# Mutations in a minibinder against an ImmA/IrrE metallo-endopeptidase

The target is a bacterial metallo-endopeptidase of the ImmA/IrrE family, or possibly one domain of it.

Target sequence: MNNYETLLAEYDGTLTIAEEKMINSGLYCDGCIWINSQLTASQKACILAEEIGHDKTSVGNILEQRNLNNAKQEHKAHVWAYNRLLSVDQIIDAASKGYTETWDMAEYLDVDEQFLKDFLIYQGILDISL

Starting 70-residue minibinder: SEEERRILLRELKRLMALYIAKLKRMGKTQEERHELLSEALKKYDEIVMTSGSFEEALPRLRRYFRGLMS

Here is the predicted structure of the unmutated complex.
Amino acid sequence: MNNYETLLAEYDGTLTIAEEKMINSGLYCDGCIWINSQLTASQKACILAEEIGHDKTSVGNILEQRNLNNAKQEHKAHVWAYNRLLSVDQIIDAASKGYTETWDMAEYLDVDEQFLKDFLIYQGILDISL
Amino acid sequence: SEEERRILLRELKRLMALYIAKLKRMGKTQEERHELLSEALKKYDEIVMTSGSFEEALPRLRRYFRGLMS
């Protein structure tokens, strides 16, 4: 199973997740997640992880919808997604197998390239353009 | 602009939160709320795609939700 299928299987029955043709990449609201059906599988995995991250890292106050776009809340959701989809050990393994550019490493790890770059920045492993 | 799109999405989330509170008071289940919110999300997309500007889209979005809240 790819990352997206794995996340869907894990959260089936606890969150309501649907794919829709939509303008935005995804949306989380009140235990419901909508994922843009037009995204690639690796993009959907990253977006779904971020939307689950909103559910997992909210302060438990459902009435604070206005804070879902707060920079702190966005960061917490991103960090949850990073830790769910990637690890430094996976980066080391991919590099040891010759996947040393961000585009081919992201493909190998089944994640969106920008998501990988953001993870590397978060970990203090800067994107080195040689 | 990307800032205008960000403002519209933030407003959508605020309006959906108010609508969810109403639906919960009406006793709607999570599955029923999901269907109704999906309809609202489709309308949001239509408003954004058929508006010539942010200044047109924002009041259309607010008017739509005002109707849902009545």

The site centres on target strands carrying Thr16, Leu27, Cys29, Cys32 and Trp34, flanked by loops containing Met22 to Asn24 and the acidic Asp30. The binder meets this surface with its first two helices.

All structures and binding outcomes here are computed by a model, with none measured experimentally. Each trial mutates the running best, initially the starting design.

## Trial 1: K13A

Problem: Binder Lys13, in helix 1, rests against target Leu27 and Asn69 and hydrogen-bonds to the latter. What does alanine do here?

Solution: Predicted affinity decreases sharply, and Lys13 stays. The model cannot place the mutant with confidence, which suggests that a long, polar side chain helps position helix 1.

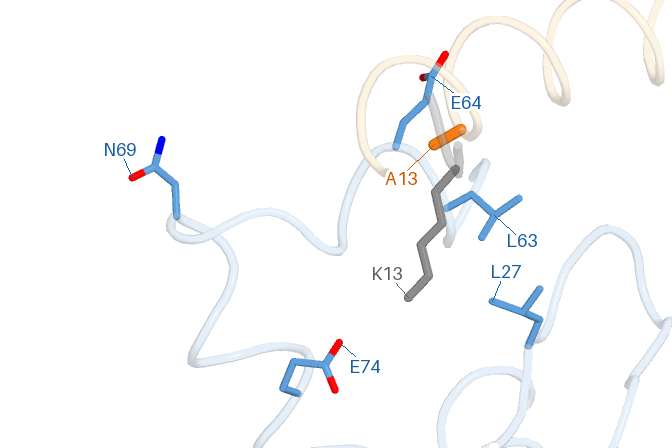
K13A, with the old side chain gray, the new one orange, and target residues including Leu27, Asn69 and Glu74 blue. Throughout, dashed lines are the polar contacts of just the one model drawn; the text goes by what most predictions agree on, which may be fewer bonds.

## Trial 2: Y44N

Problem: Binder Tyr44, in helix 2, only grazes target Asn24. How does asparagine compare?

Solution: Predicted affinity is essentially unchanged, and the starting design remains the running best. Asn44 brushes target Ile23 and Asn24, while binder Gln30 adds a hydrogen bond to the target's Asp30 backbone. The aromatic ring appears dispensable.

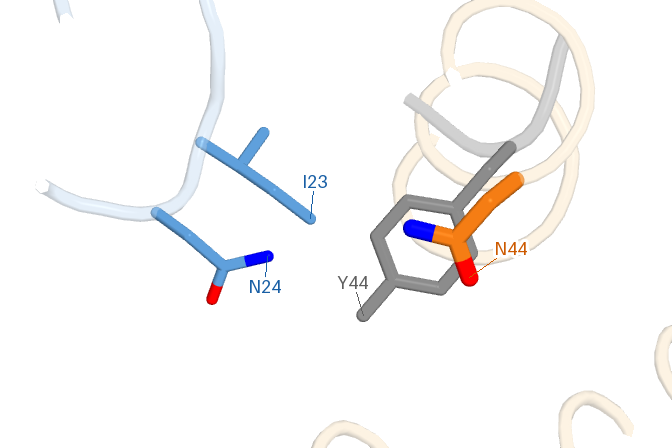
Y44N beside target Ile23 and Asn24.

## Trial 3: P59R

Problem: Binder Pro59, in helix 3, makes no lasting contact with the target. What follows when it becomes arginine?

Solution: The design is more likely to bind, by the model, and P59R is carried forward. Arg59 makes no lasting contact either, but binder Lys13 gains a salt bridge to target Glu74, and binder Tyr44 a hydrogen bond to target Asn24. Proline disrupts helical hydrogen bonding, so replacing it may steady the fold.

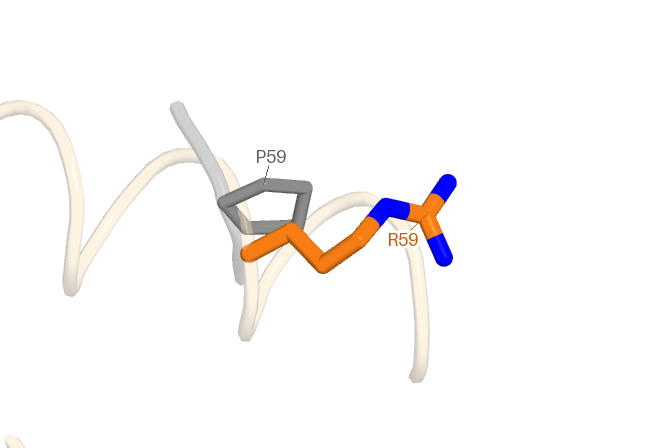
P59R, with no target residue near enough to show.

## Trial 4: D45W

Problem: Binder Asp45, in helix 2, lies against target Met22 and Ile23 and hydrogen-bonds to the Ile23 backbone. How does tryptophan fare?

Solution: Predicted affinity decreases greatly, so Asp45 stays. Trp45 touches the same residues without the backbone bond. Binder Tyr44 also loses its bond to target Asn24, and binder Met49 leaves target Ile23. A bulky ring probably cannot replace a carboxylate accepting a backbone hydrogen bond.

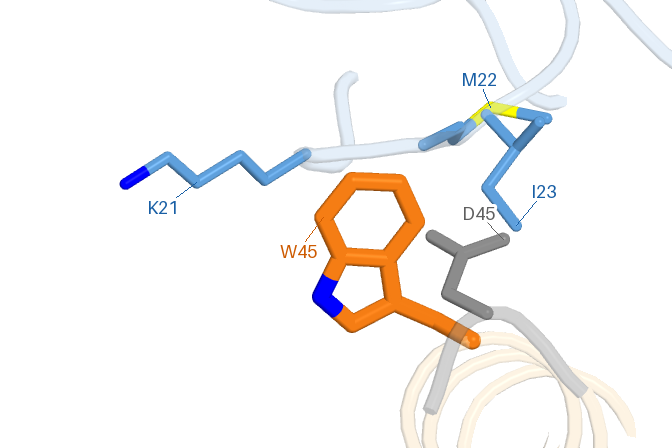
D45W beside target Lys21, Met22 and Ile23.

## Trial 5: L12V

Problem: Binder Leu12, in helix 1, lightly contacts target Leu27. What is the effect of valine?

Solution: By the model, the mutant is less likely to bind, and it is set aside. Val12 has no persistent target contact, and binder Leu41 comes away from target Leu27. Being shorter and less suited to helices, valine may loosen this hydrophobic cluster.

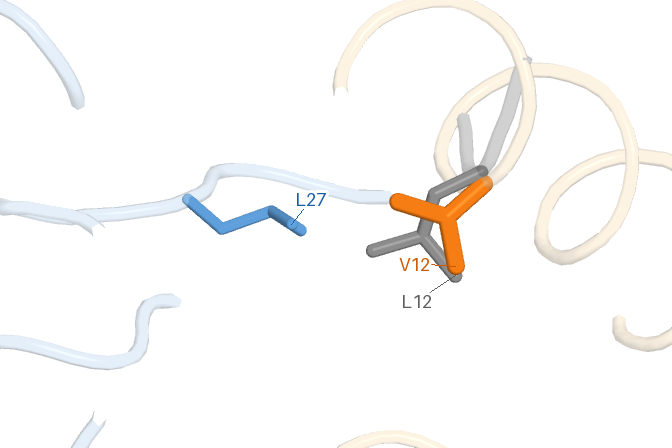
L12V near target Leu27.

## Trial 6: L12Y and Q30F

Problem: Binder Leu12 grazes target Leu27, while Gln30, in binder helix 2, skims target Thr16 and Asp30 to Cys32. What happens when both turn aromatic?

Solution: A large decrease in predicted affinity follows, and neither mutation is kept. Tyr12 presses on target Leu27 and Phe30 on target Thr16, Gly31 and Cys32. However, binder Met16 and Leu41 lose target Leu27, and binder His34 loses its packing against target Trp34. The rings may displace their neighbours, though their effects cannot be separated.

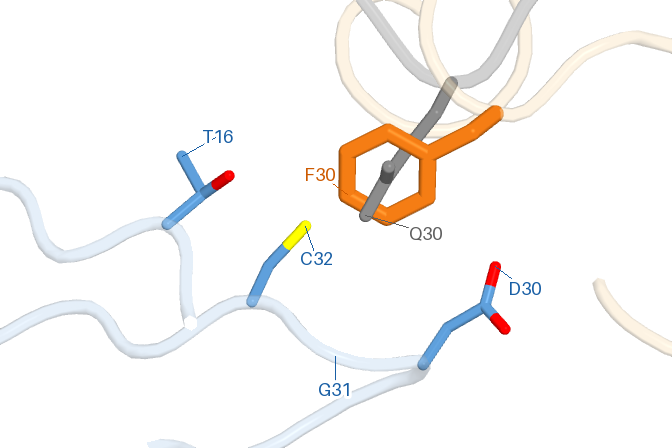
Q30F beside target Thr16, Asp30, Gly31 and Cys32.

## Trial 7: R10S and M16I

Problem: In binder helix 1, Arg10 currently has no stable target contact, and Met16 covers target Leu27 and Cys29. How do serine and isoleucine compare?

Solution: Predicted affinity decreases, leaving the running best unchanged. Ser10 finds no stable partner, Ile16 retains only target Cys29, and binder Tyr44 loses its bond to target Asn24. Methionine's flexible reach may matter, but either mutation could be responsible.

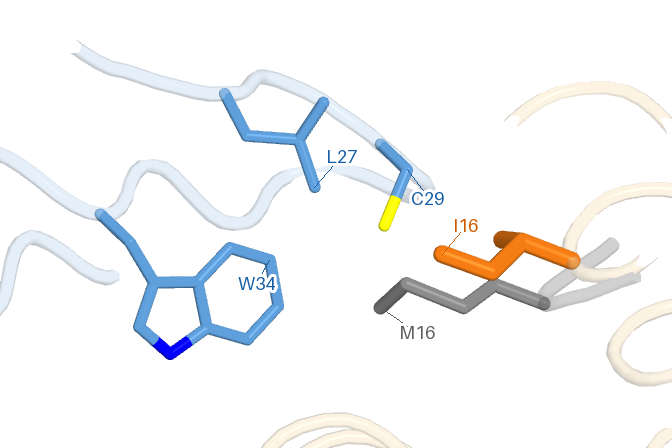
M16I near target Leu27, Cys29 and Trp34.

## Trial 8: D45L

Problem: Binder Asp45 sits against hydrophobic target Met22 and Ile23, bonded to the Ile23 backbone. What does leucine, nonpolar and of similar shape, do?

Solution: The model finds this design far less likely to bind, and it is dropped. No reliable bound arrangement emerges. Since leucine adds little bulk, the missing hydrogen-bond acceptor is a likelier cause than crowding.

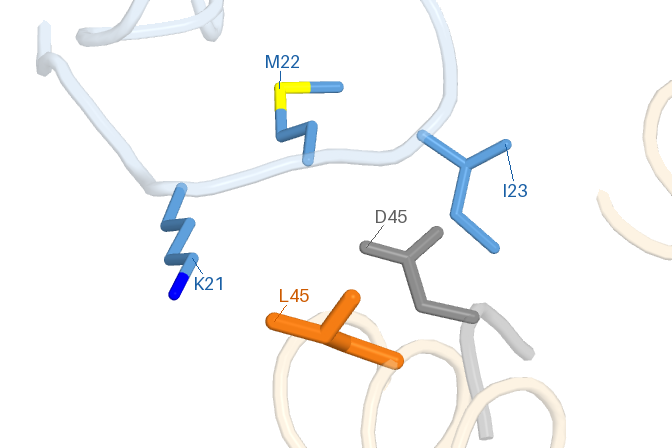
D45L with target Lys21, Met22 and Ile23.

## Trial 9: K13R and L41I

Problem: Binder Lys13 contacts target Leu27 and forms a salt bridge with Glu74. Binder Leu41, in helix 2, rests on target Leu27 and Trp34. What comes of arginine and isoleucine here?

Solution: Predicted affinity increases, and both mutations join P59R in the running best. Ile41 keeps leucine's partners, while Arg13 only brushes target Gly26, Leu27 and Glu74. Binder Gln30 gains hydrogen bonds to target Thr16 and the Gly31 backbone, although binder Met16, Arg33 and Tyr44 lose interactions with target Leu27, Asp30 and Asn24, respectively. The helices may settle differently, but these mixed changes give no clear explanation, and neither mutation can be credited alone.

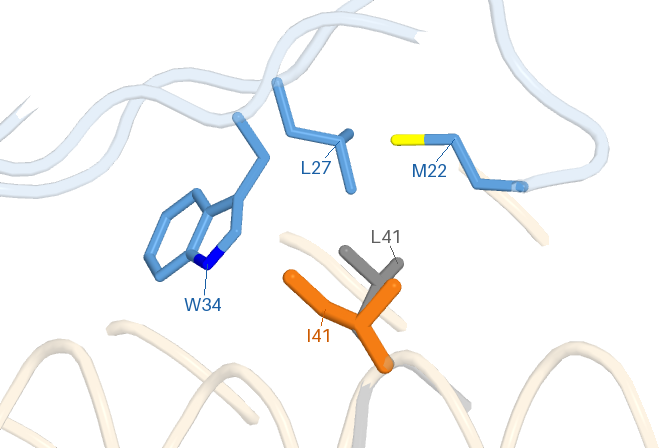
L41I beside target Met22, Leu27 and Trp34.

## Trial 10: S38W and D45M

Problem: In binder helix 2, Ser38 hydrogen-bonds to target Trp34, and Asp45 to the target's Ile23 backbone. How do tryptophan and methionine fare?

Solution: The pair is much less likely to bind, by the model, and is discarded. Trp38 lies on target Glu20 and Trp34, and Met45 on target Met22 and Ile23, but neither keeps its hydrogen bond. Binder Met16 also leaves target Trp34. Losing Asp45 could account for the result, so the effect of S38W remains uncertain.

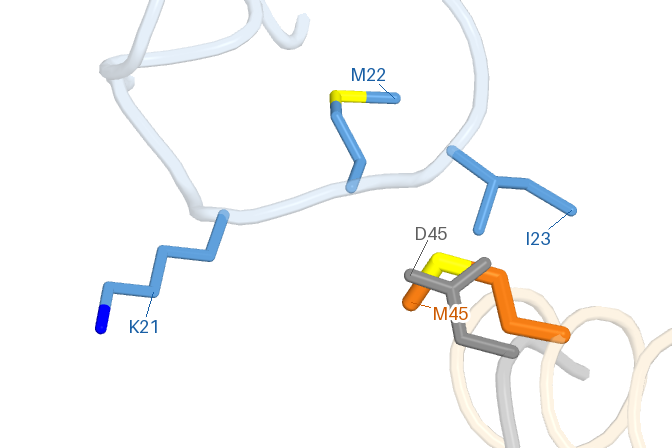
D45M beside target Lys21, Met22 and Ile23.

## Trial 11: Y44L

Problem: In the running best, binder Tyr44 makes only glancing contact with target Asn24. What does leucine change?

Solution: Predicted affinity decreases steeply, and Tyr44 stays. Leu44 settles against target Ile23, and binder Lys42 and Asp45 pick up target Glu20 and Lys21. Meanwhile, binder Met16, Gln30 and His34 lose packing with target Cys29, Gly31 and Ala18. Given that asparagine is tolerated in the starting design, a wholly nonpolar residue may pull helix 2 out of position.

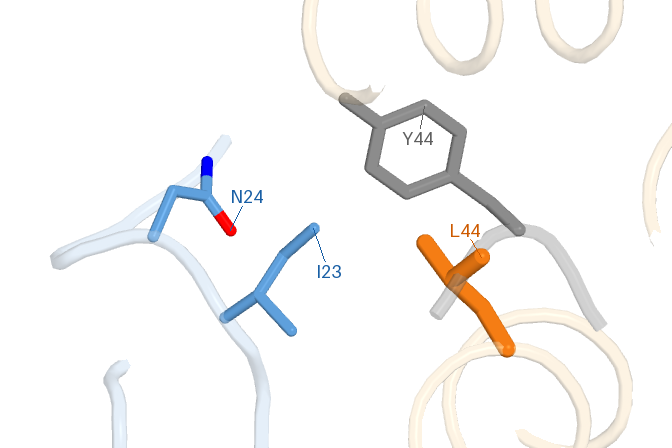
Y44L beside target Ile23 and Asn24.

## Trial 12: Q30Y

Problem: Binder Gln30 now fits against target Thr16 and Gly31, hydrogen-bonding to Thr16 and the backbones of Thr14 and Gly31. How does tyrosine compare?

Solution: Binding becomes far less likely, by the model, so Gln30 is retained. Tyr30 contacts target Cys32 and keeps the Thr16 and Gly31 bonds, but not the Thr14 bond. Binder His34 loses its hydrogen bonds to target Trp34 and the Ile33 backbone, suggesting that the ring disturbs the next helical turn.

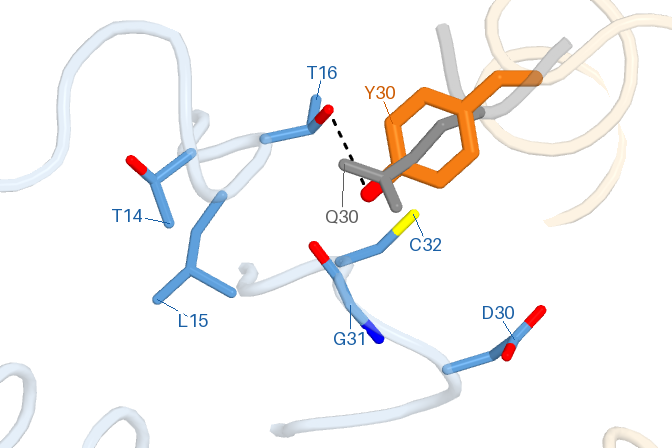
Q30Y among target residues including Thr14, Thr16, Gly31 and Cys32.

## Trial 13: Q30S

Problem: Binder Gln30 links target Thr14, Thr16 and Gly31. What happens with serine, a smaller polar residue?

Solution: Predicted affinity decreases, and the running best stands. Ser30 bonds only to target Thr16, probably because it is too short to reach the backbone groups. Together with the tyrosine result, this points to a need for length without bulk.

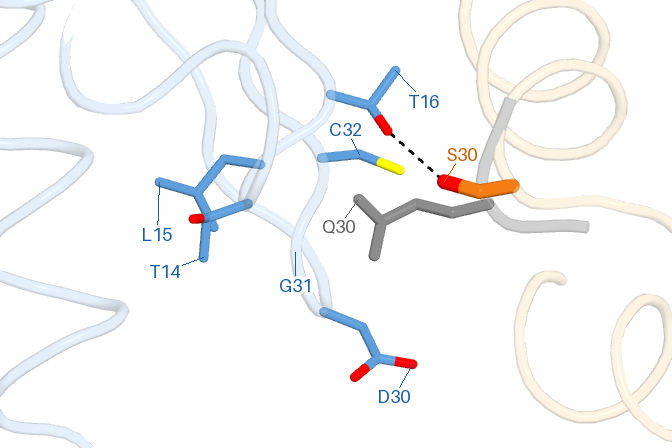
Q30S among target residues including Thr14, Thr16 and Gly31.

## Trial 14: D45W

Problem: With K13R and L41I now present, binder Asp45 still contacts target Met22 and Ile23 and bonds to the Ile23 backbone. What does tryptophan do in this setting?

Solution: Again predicted affinity decreases sharply, and the mutation is dropped. Trp45 spreads over target Lys21, Met22 and Ile23 without the hydrogen bond, and binder His34 loses its bond to the target's Ile33 backbone. Broader packing apparently cannot make up for these polar links.

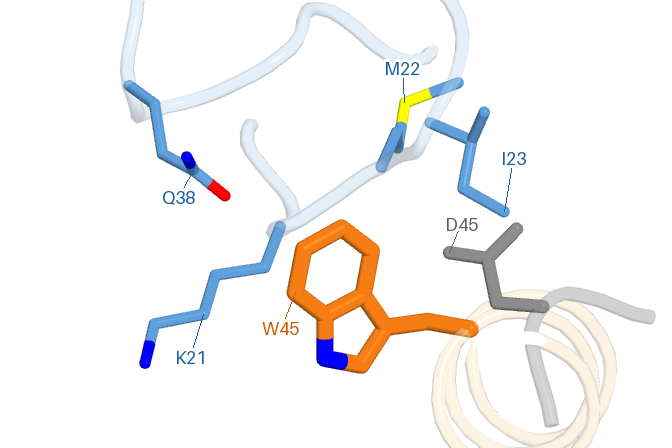
D45W with target Lys21, Met22, Ile23 and Gln38.

## Trial 15: R10H

Problem: Binder Arg10 now skims target Asn67 and Asn70. What is the effect of histidine?

Solution: This variant is less likely to bind, by the model, and Arg10 stays. His10 skims the same residues, while binder Gln30 loses its packing against target Gly31. The contacts explain little, though arginine's charge or helix preference may contribute.

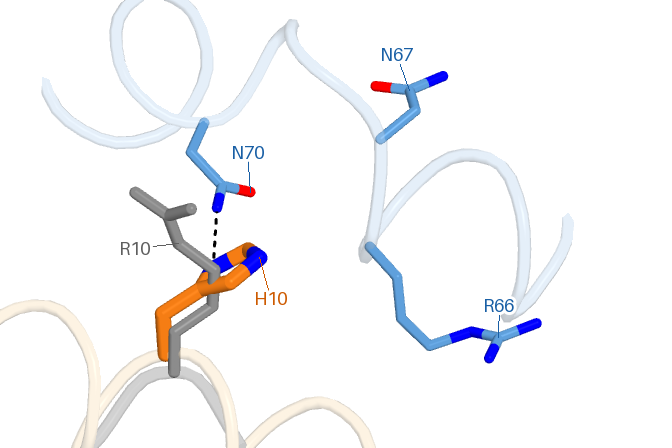
R10H near target Arg66, Asn67 and Asn70.

## Trial 16: I20N

Problem: Binder Ile20, in helix 1, leans on target Cys29 and Asp30. How does asparagine fare?

Solution: Predicted affinity increases, and I20N enters the running best. Asn20 stays against target Cys29 and hydrogen-bonds to target Asp30, with which binder Arg33 gains a salt bridge and a backbone hydrogen bond. Binder Leu12 closes on target Leu27, though binder Met16 and His34 leave target Cys29 and Ala18. An amide probably suits this acidic loop better than a hydrocarbon does.

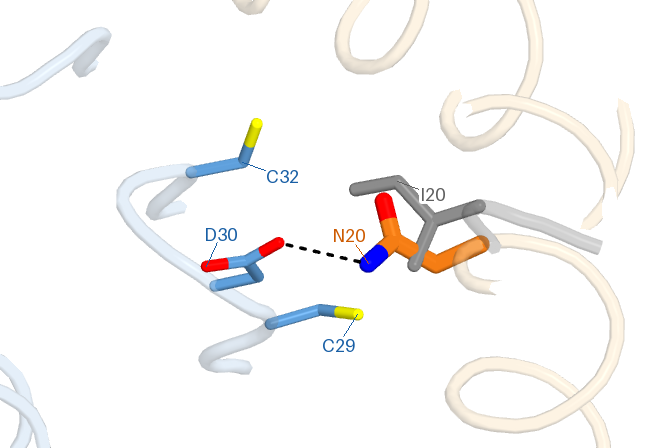
I20N beside target Cys29, Asp30 and Cys32.

## What this target wants from a binder

The best design overall carries K13R, I20N, L41I and P59R. By the model it is far more likely to bind than the start, and its interface is confidently predicted.

Final sequence: SEEERRILLRELRRLMALYNAKLKRMGKTQEERHELLSEAIKKYDEIVMTSGSFEEALRRLRRYFRGLMS

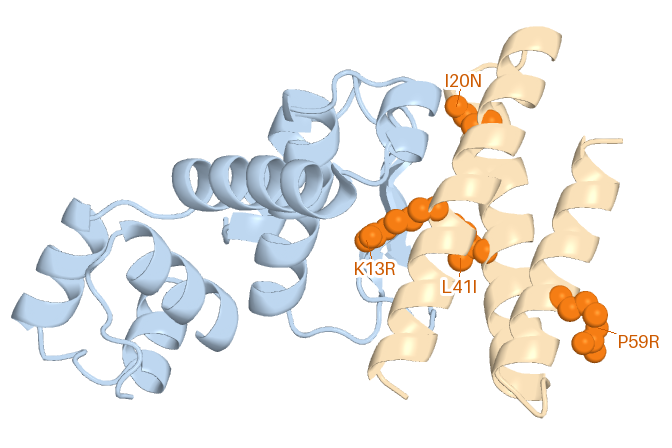
The final complex, with the target pale blue, the binder pale orange, and side chains that differ from the start as orange spheres.

The predictions favor a hydrophobic centre, with binder Leu12, Met16, Leu37 and Ile41 covering target Leu27, Cys29 and Trp34, and binder His34 and Ser38 hydrogen-bonding to that tryptophan. Nearby, binder Val48 and Met49 cover target Ile23. Several of these roles rest on modelled contacts alone.

Around this centre, they favor well-fitted polar side chains. The clearest are aspartate at binder position 45, for the target's Ile23 backbone, and glutamine at 30, for target Thr14 and Thr16. Target Asp30 is best met by hydrogen-bond donors and positive charges, here binder Asn20, Lys24 and Arg33. The binder also does best with a long, basic residue at 13 facing target Glu74, a polar group at 44, and arginine at 10 and 59.

The predictions argue against hydrophobic replacements at binder position 45, a ring or a short side chain at 30, histidine at 10, valine at 12, alanine at 13, leucine at 44 and proline at 59. Across these trials, added packing tends to lower predicted affinity when it costs a hydrogen bond to the target's backbone or displaces neighbouring contacts.